The target is LYR motif-containing protein 2 from Mycena.

Target sequence: MVLTLRHFILKQQVFNLYRYAIRNTRAIHDPLTRKETIMWIRAEFERNRHLTDLALIEDKLKMGRRELKQVLPTASSSSHSH

Starting antibody Fv, numbered sequentially along each chain: VH: EVQLQESGPSLVKPSQTLSLTCSVTGDSITGFFRSWIRKFPGNKLEYMGYILVRNYKYYHPSLKSRISITRDTSKNQHYLQLSSVTTEDTATYYCANLYLEYWGEGTLVTVSA VL: DIVLTQSPATLSVTPGDSVSLSCRASQSVSKILHWYQQKSHESPRLLIKYASILESGIPSRFSGSGSGTDFTLSINSVETEDFGMYFCQQSYDLPYTFGGGTKLEIK

A model of the two together, with the target as the first chain:
């Protein structure tokens, strides 16, 4: 597979979404709830890290941004795919 | 190894509440997040809903007025309640991980007078 | 709701035959379509995820293809343990939906 600029940009967007999601868990006050939310975020990104189809990755990013907006406190610009 | 097991009454009368328990073993990461699915006679599968982080929930719109999905993390259990059942709710009920990768054995619930 | 239509409803084959099962979505689901096998008195088993990615532990005779609205599950050289029901399932949009199934049976 030939790596493209689009592939590199999407990989960076995935990484940035992951970092943003983890950072936003700090707003969760209950330690147990915060821990389970971090575990879910890690599991979701790990499940998707081997995806290579760029259109699928874009769809998963869009879905992920939407989901994180729904489940994280104050997160209005980030979501995690379902 | 993840193991999921549904339990509850196999016979429920119309207008009553169907209550099922999903017990989870061997799963510390996904033990808090569950999907519920049912299979009707005739092989029709229906995704009923899920419970996710921070008790965020999704319910199928046709069930939204009658369904409740809850959990008890201290017992590592998830619960399905479906109120005001009719014979049309007769189905095999499954719990699964959020991603539908691992399914329980299923439990047949018959709604009959 | 996204309707998934599977065809044929029943497929009768002899062990050793190669077969293809069809799933058509009423609107695009991208590649976010999965295939399950369910044998009598068993729970569904994930075979293929995201149209074409083989689940760990699934024999390589199973493969999947497609994108958008048209998807195919292929079994190269059917074995006796492969007979049963096959369902497609989309997780692109809520509510998640399943196809009506294809029964693979011995001729």
């Amino acid at each position: 597979m030939v790596l493209t600029l689009r592939h590199f940009i999407l990989k960076q967007q995935v990484f940035n979404l992951y970092r943003y999601a983890i950072r936003n868990t700090r707003a969760i006050h209950d330690p147990l709830t915060r821990k389970e939310t971090i575990m879910w975020i890690r599991a979701e990104f790990e499940r998707n890290r081997h995806l290579t189809d760029l259109a699928l990755i874009e769809d998963k990013l869009k879905m992920g941004r939407r989901e994180l907006k729904q489940v994280l406190p104050t997160a209005s610009s980030s979501s995690h795919s379902h | 190894e993840v193991q999921l097991q549904e339990s509850g009454p196999s016979l429920v009368k119309p207008s009553q509440t169907l209550s099922l328990t999903c017990s989870v073993t061997g799963d510390s990461i996904t033990g808090f997040f569950r999907s519920w699915i049912r299979k009707f006679p005739g092989n029709k599968l229906e995704y009923m809903g899920y419970i996710l982080v921070r008790n965020y929930k999704y319910y199928h719109p046709s069930l939204k007025s009658r369904i409740s999905i809850t959990r008890d993390t201290s017992k590592n259990q998830h619960y399905l309640q479906l109120s005001s059942v009719t014979t049309e709710d007769t189905a095999t009920y499954y719990c699964a991980n959020l991603y539908l990768e691992y399914w329980g054995e299923g439990t047949l619930v018959t709604v009959s007078a | 709701d996204i309707v998934l239509t599977q065809s044929p409803a029943t497929l009768s084959v002899t062990p050793g035959d190669s077969v293809s099962l069809s799933c058509r979505a009423s609107q695009s689901v991208s590649k976010i379509l999965h295939w399950y096998q369910q044998k009598s008195h068993e729970s569904p088993r994930l075979l293929i995820k995201y149209a074409s990615i083989l689940e760990s532990g699934i024999p390589s005779r199973f493969s999947g293809s497609g994108s958008g609205t048209d998807f195919t599950l292929s079994i190269n050289s059917v074995e006796t343990e492969d007979f049963g029901m096959y369902f497609c399932q989309q997780s692109y949009d809520l509510p998640y939906t399943f196809g009506g199934g294809t029964k693979l049976e011995i001729k």

All structures and binding outcomes here are computed predictions, so experiments might show something different.

## VH S28T and F32I, VL Y50G

Do VH S28T, VH F32I and VL Y50G raise affinity, lower it or leave it alone? They lower predicted affinity. VL Tyr50 rests against target Leu56 and hydrogen-bonds to Lys60, and glycine does neither. The antibody shifts, also breaking the bond from VH Tyr56 to target Gln70. VH Ile32 reaches target Thr33 and Glu36, apparently too little compensation, while VH 28 has no steady partner either way. The starting sequence remains the working design.

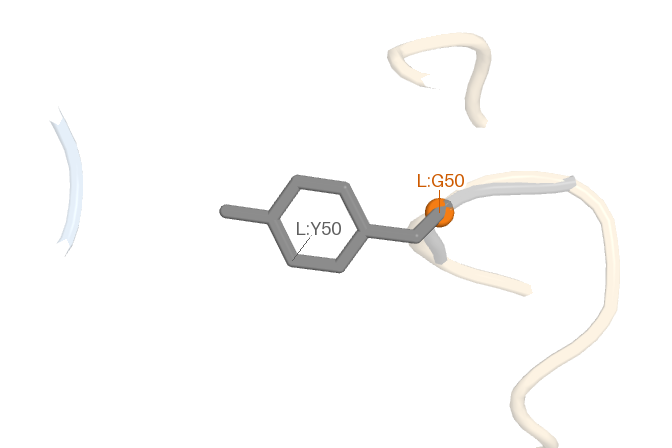
VL Y50G, with the old binder overlaid on the new pose, shows the old side chain in gray and the new residue in orange, with no target residue (blue elsewhere) near enough to draw. In every panel, a dashed line is a polar contact in that particular model; the text follows the consensus of the predictions, so the two can differ.

## VH F33W and Y99W, VL Y92L

Following VH F33W, VH Y99W and VL Y92L, how does binding compare? It is predicted to be better, and all three swaps carry forward. VH Phe33 touches only target Trp40, whereas the larger tryptophan spans Glu36, Met39, Trp40 and Ala43 and hydrogen-bonds to Glu36. VH Trp99 keeps the bond to target Glu44, and VL Leu92 meets target Met63 while its backbone bonds to Arg66. Any of these could contribute.

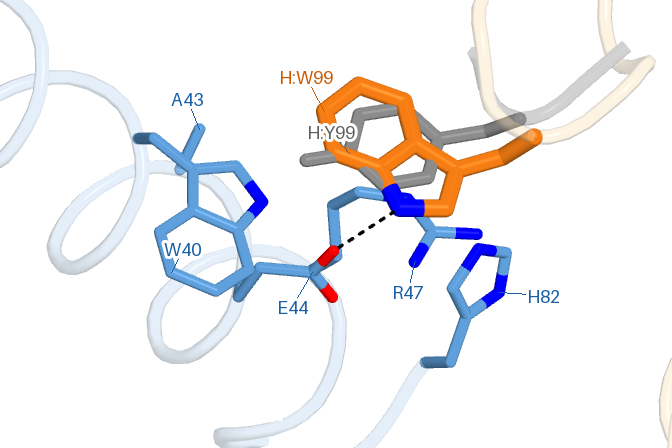
VH Y99W is shown with target Trp40, Ala43, Glu44 and Arg47.

## VL Y50F and Y96L

Is binding enhanced by VL Y50F and Y96L? No, predicted binding falls sharply, and the variant cannot be placed reliably on the target. Phenylalanine lacks the hydroxyl that bonds to target Lys60, which may matter. VL Tyr96 has no steady target contact, but could support the surrounding loops.

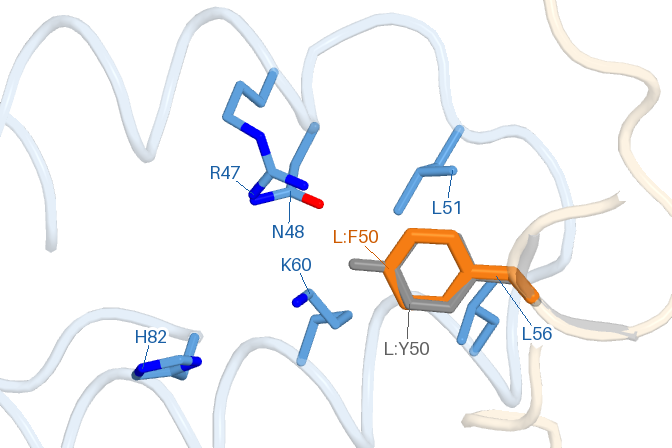
VL Y50F is overlaid on the earlier pose near target Leu56 and Lys60.

## VH F32L, VL S30R

Is the variant with VH F32L and VL S30R affinity-enhancing, affinity-reducing or neutral? It is predicted to enhance affinity and becomes the working design. VL Arg30 replaces serine's hydrogen bond to target Asp59 with a salt bridge and packing, a plausible gain from pairing opposite charges. VH Leu32 still touches target Glu36 but gives up Met39.

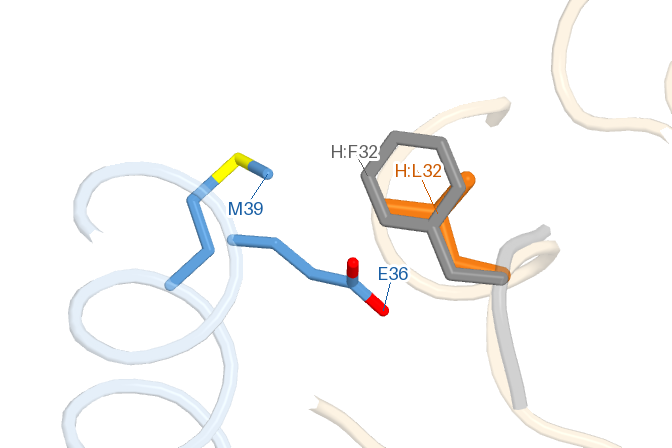
VH F32L appears beside target Glu36 and Met39.

## VH L98F, VL S91W and L92N

How does the binder fare after VH L98F, VL S91W and VL L92N? It is predicted to bind far worse, with no dependable pose. VH Leu98 only grazes target Trp40 and Glu44, as VL Ser91 does Met63, and VL Leu92 bonds to Arg66 through its backbone. The bulkier rings may not fit, though no reliable structure confirms this.

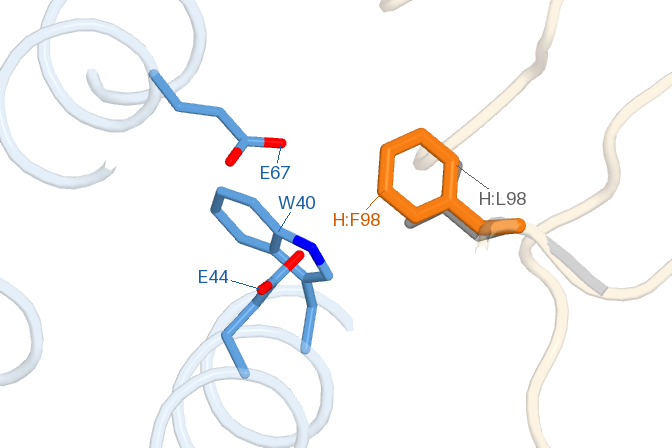
VH L98F is overlaid on the earlier pose with target Trp40, Glu44 and Glu67.

## VH W99Y, VL R30S

Does binding improve with VH W99Y and VL R30S? No, these reversions weaken predicted binding. Tyrosine keeps tryptophan's contacts with target Glu44 and Arg47, while serine trades the salt bridge to target Asp59 for a hydrogen bond. The lost charge, the smaller ring or both could be responsible.

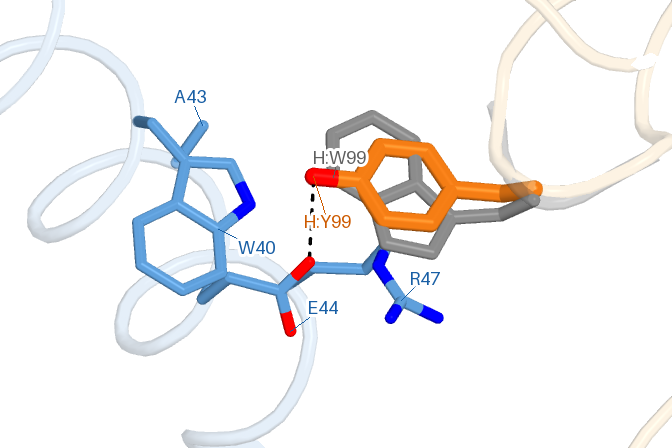
VH W99Y is shown with target Trp40, Ala43, Glu44 and Arg47.

## VH I29N and R54K, VL I53V

Which way do VH I29N, VH R54K and VL I53V move affinity? Predicted affinity goes down. VH Arg54 lies against target Ile28 and Thr33 and bonds to the Val71 backbone. Lysine keeps only Thr33, suggesting that charge alone cannot replace arginine's reach. The other swaps remove glancing contacts with target Met39, Leu51 and Leu56.

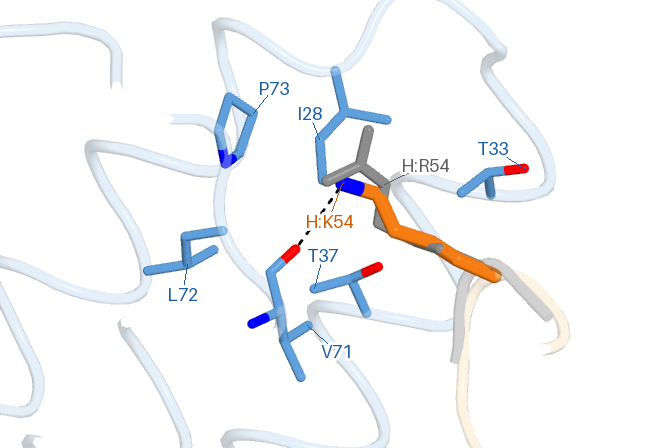
VH R54K appears among target Ile28, Thr33 and Val71.

## VL I32W and Y50H

After VL I32W and Y50H, how does the variant compare with the working design? It is predicted to bind far worse, in a different orientation. VL 32 leaves target Met63 for Ala43, Glu46 and Arg47, and VL His50 loses tyrosine's hold on Leu56 and Lys60. New contacts can reflect a displaced antibody rather than a better fit.

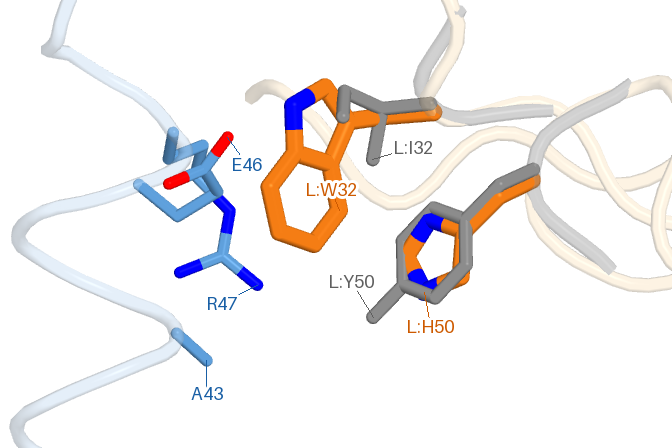
VL I32W and Y50H are shown with target Ala43, Glu46 and Arg47, the old binder overlaid on the new pose.

## VH L32G, VL R30S and L92Y

Do VH L32G, VL R30S and VL L92Y strengthen binding? No, predicted binding is essentially unaltered, and the working design stays. The salt bridge to target Asp59 and the bond to Arg66 disappear, and contact with Glu36 fades. Meanwhile, VL Lys31 and Ile32 regain packing against target Asp53 and Leu56, which may offset those losses.

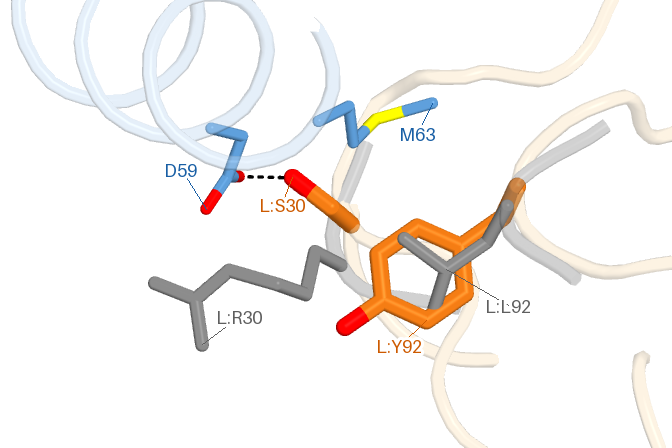
VL R30S and L92Y appear with target Asp59 and Met63.

## VH L52I, VL Y50F and I53F

Do VH L52I, VL Y50F and VL I53F help, hurt or make no difference? They greatly reduce predicted affinity. VH Ile52 still meets target Trp40, and VL Phe53 merely brushes Leu56. VL Phe50 keeps its packing but loses the hydrogen bond to target Lys60. Farther away, VH Leu32 and Trp33 lose target Glu36, so the cost may be spread across both chains.

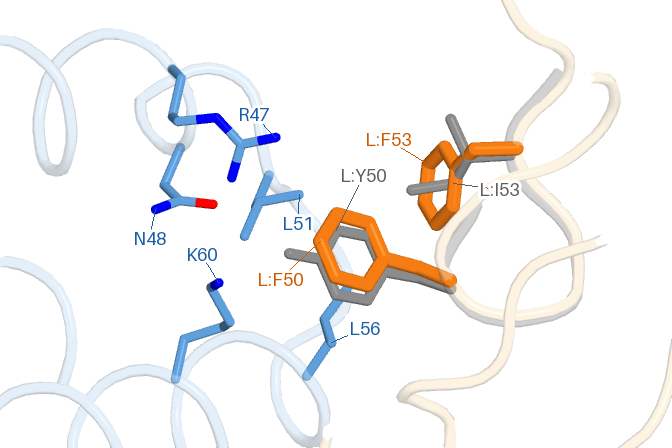
VL Y50F and I53F are shown near target Leu51, Leu56 and Lys60.

## VH W33R and R54W, VL Y50W

Where do VH W33R, VH R54W and VL Y50W leave binding? It is predicted to be far worse, and no trustworthy pose emerges. The replaced residues hydrogen-bond to target Glu36, Val71 and Lys60, respectively, and all supply packing too. With three anchors changed at once, the blame cannot be assigned.

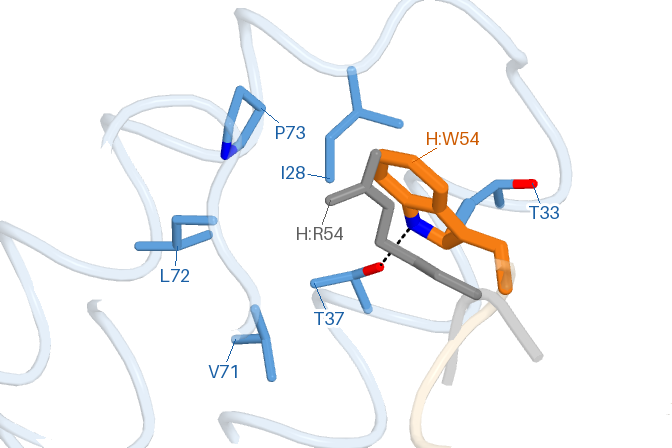
VH R54W appears with target Ile28, Thr33 and Val71.

## VH L32D, R54F and L98F

Is binding enhanced by VH L32D, R54F and L98F? No, it is strongly diminished in the prediction. VH Asp32 puts a negative charge beside target Glu36, probably repelling it. VH Phe54 keeps contact with target Ile28 and Thr33, but its ring cannot hydrogen-bond to Val71. VH Phe98, like leucine, only skims the target.

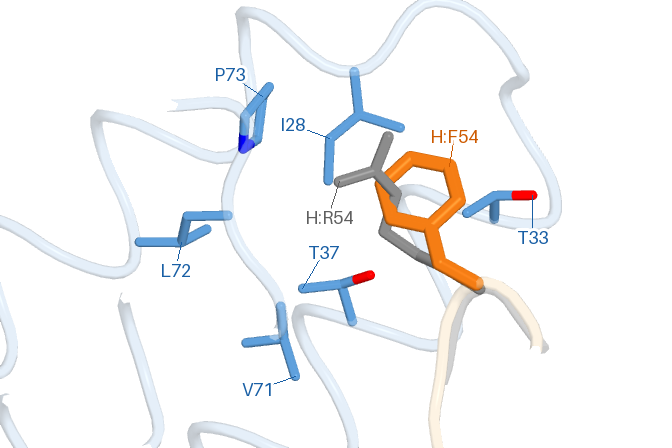
VH R54F is shown beside target Ile28, Thr33 and Val71.

## VH L32D, R54Q and E101L

Are VH L32D, R54Q and E101L together favorable, unfavorable or neutral? They are very unfavorable for predicted affinity. The pose is too uncertain to read, but leucine cannot preserve the salt bridge from VH Glu101 to target Arg47. An acid near target Glu36 and the removal of VH Arg54 may add to the cost.

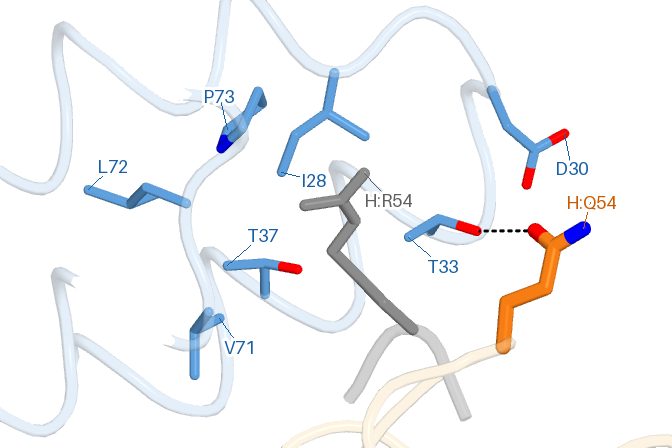
VH R54Q appears with target Ile28, Asp30, Thr33 and Val71.

## VL Y50K, S91T and D93N

Following VL Y50K, S91T and D93N, how does binding compare? It is predicted to be far worse, with no reliable placement. Lysine would replace a ring lying against target Lys60 with a like charge, and asparagine gives up the salt bridge from VL Asp93 to target Arg66. Both are plausible costs, while the role of VL Thr91 is unclear.

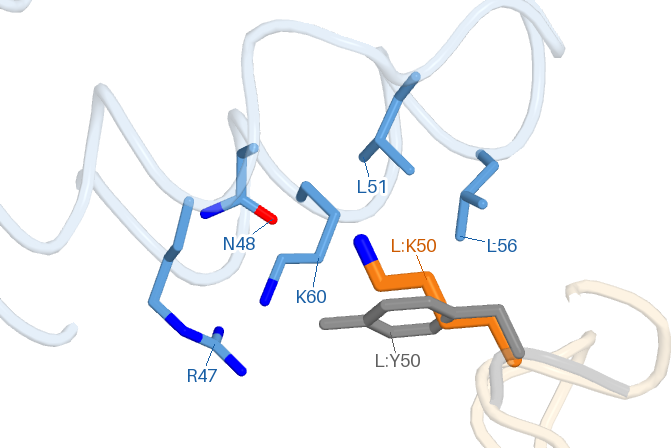
VL Y50K is overlaid on the earlier pose near target Arg47, Leu56 and Lys60.

## VH W99E and E101Y

Do VH W99E and E101Y improve binding? No, predicted binding drops steeply. VH Glu99 brings a like charge to target Glu44, where tryptophan offers a hydrogen bond. VH Tyr101 touches target Arg47 but cannot form the salt bridge. Exchanging the places of ring and acid appears to mismatch the target's charges.

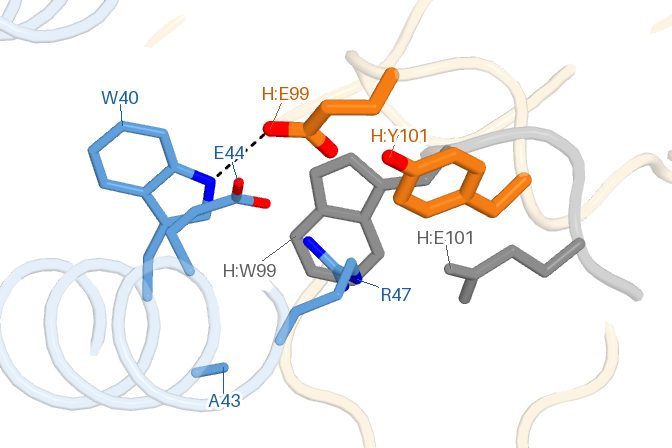
VH W99E and E101Y are shown with target Trp40, Ala43, Glu44 and Arg47.

## VH L52Y and L98V, VL D93R

Do VH L52Y, VH L98V and VL D93R raise, lower or preserve affinity? They lower predicted affinity, even though VH Tyr52 adds hydrogen bonds to target Trp40 and Glu44. VL Arg93 loses the salt bridge to target Arg66, VH Val98 loses leucine's faint contacts, and VL Ile32 leaves target Met63. These losses seem to outweigh the gains.

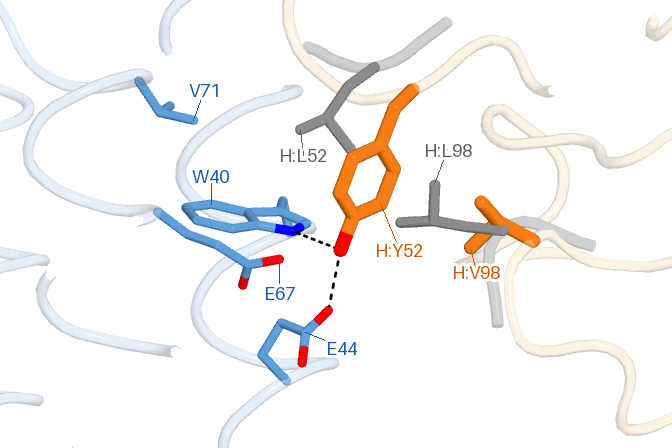
VH L52Y and L98V appear with target Trp40, Glu44, Glu67 and Val71.

## VH G31F and L98R, VL R30K

After VH G31F, VH L98R and VL R30K, how does the variant compare? It is predicted to bind better, and all three swaps are kept. VH Arg98 turns a marginal position into a salt bridge with target Glu67, which VH Leu52 now touches too, although VH Leu32 leaves target Glu36. VL Lys30 preserves the bridge to target Asp59, and VH Phe31 has no steady contact. The new charge pair is the likeliest cause, though it is never tested alone.

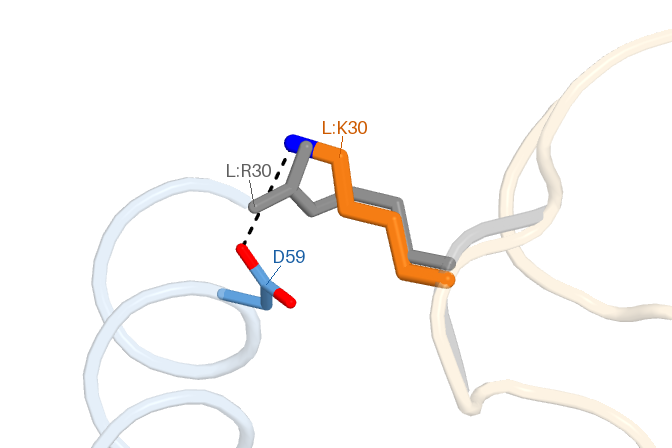
VL R30K is shown beside target Asp59.

## What the predictions favor

That last variant is the best overall, with a confidently modelled interface and far better predicted binding than the start. It carries VH G31F, F32L, F33W, L98R and Y99W, plus VL S30K and Y92L.

Final sequence: VH: EVQLQESGPSLVKPSQTLSLTCSVTGDSITFLWRSWIRKFPGNKLEYMGYILVRNYKYYHPSLKSRISITRDTSKNQHYLQLSSVTTEDTATYYCANRWLEYWGEGTLVTVSA VL: DIVLTQSPATLSVTPGDSVSLSCRASQSVKKILHWYQQKSHESPRLLIKYASILESGIPSRFSGSGSGTDFTLSINSVETEDFGMYFCQQSLDLPYTFGGGTKLEIK

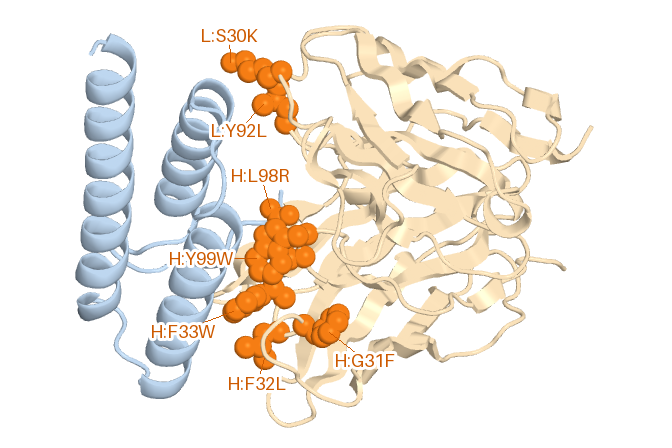
The final complex shows the target in pale blue, the binder in pale orange and the changed side chains as orange spheres.

The predictions favor aromatic side chains that both pack and hydrogen-bond: VH Trp33 against target Glu36 and Trp40, VH Trp99 against Glu44 and Arg47, and VL Tyr50 against Leu56 and Lys60. Hydrophobic VH Leu52 and Val53 cover target Trp40, while VH Arg54 reaches the target's Val71 backbone. Every variant replacing VL Tyr50 or VH Arg54 fares worse, even with a similar residue, though always alongside other swaps.

They also favor complementary charges. VH Arg71, Arg98 and Glu101 pair with target Glu36, Glu67 and Arg47, respectively. Lysine or arginine at VL 30 suits target Asp59, although one variant does about as well without it. The swaps to avoid appear to be those that put acids beside target Glu36 or Glu44, remove the acids at VH 101 or VL 93, or bring bulky rings to VH 98, VL 32 or VL 91.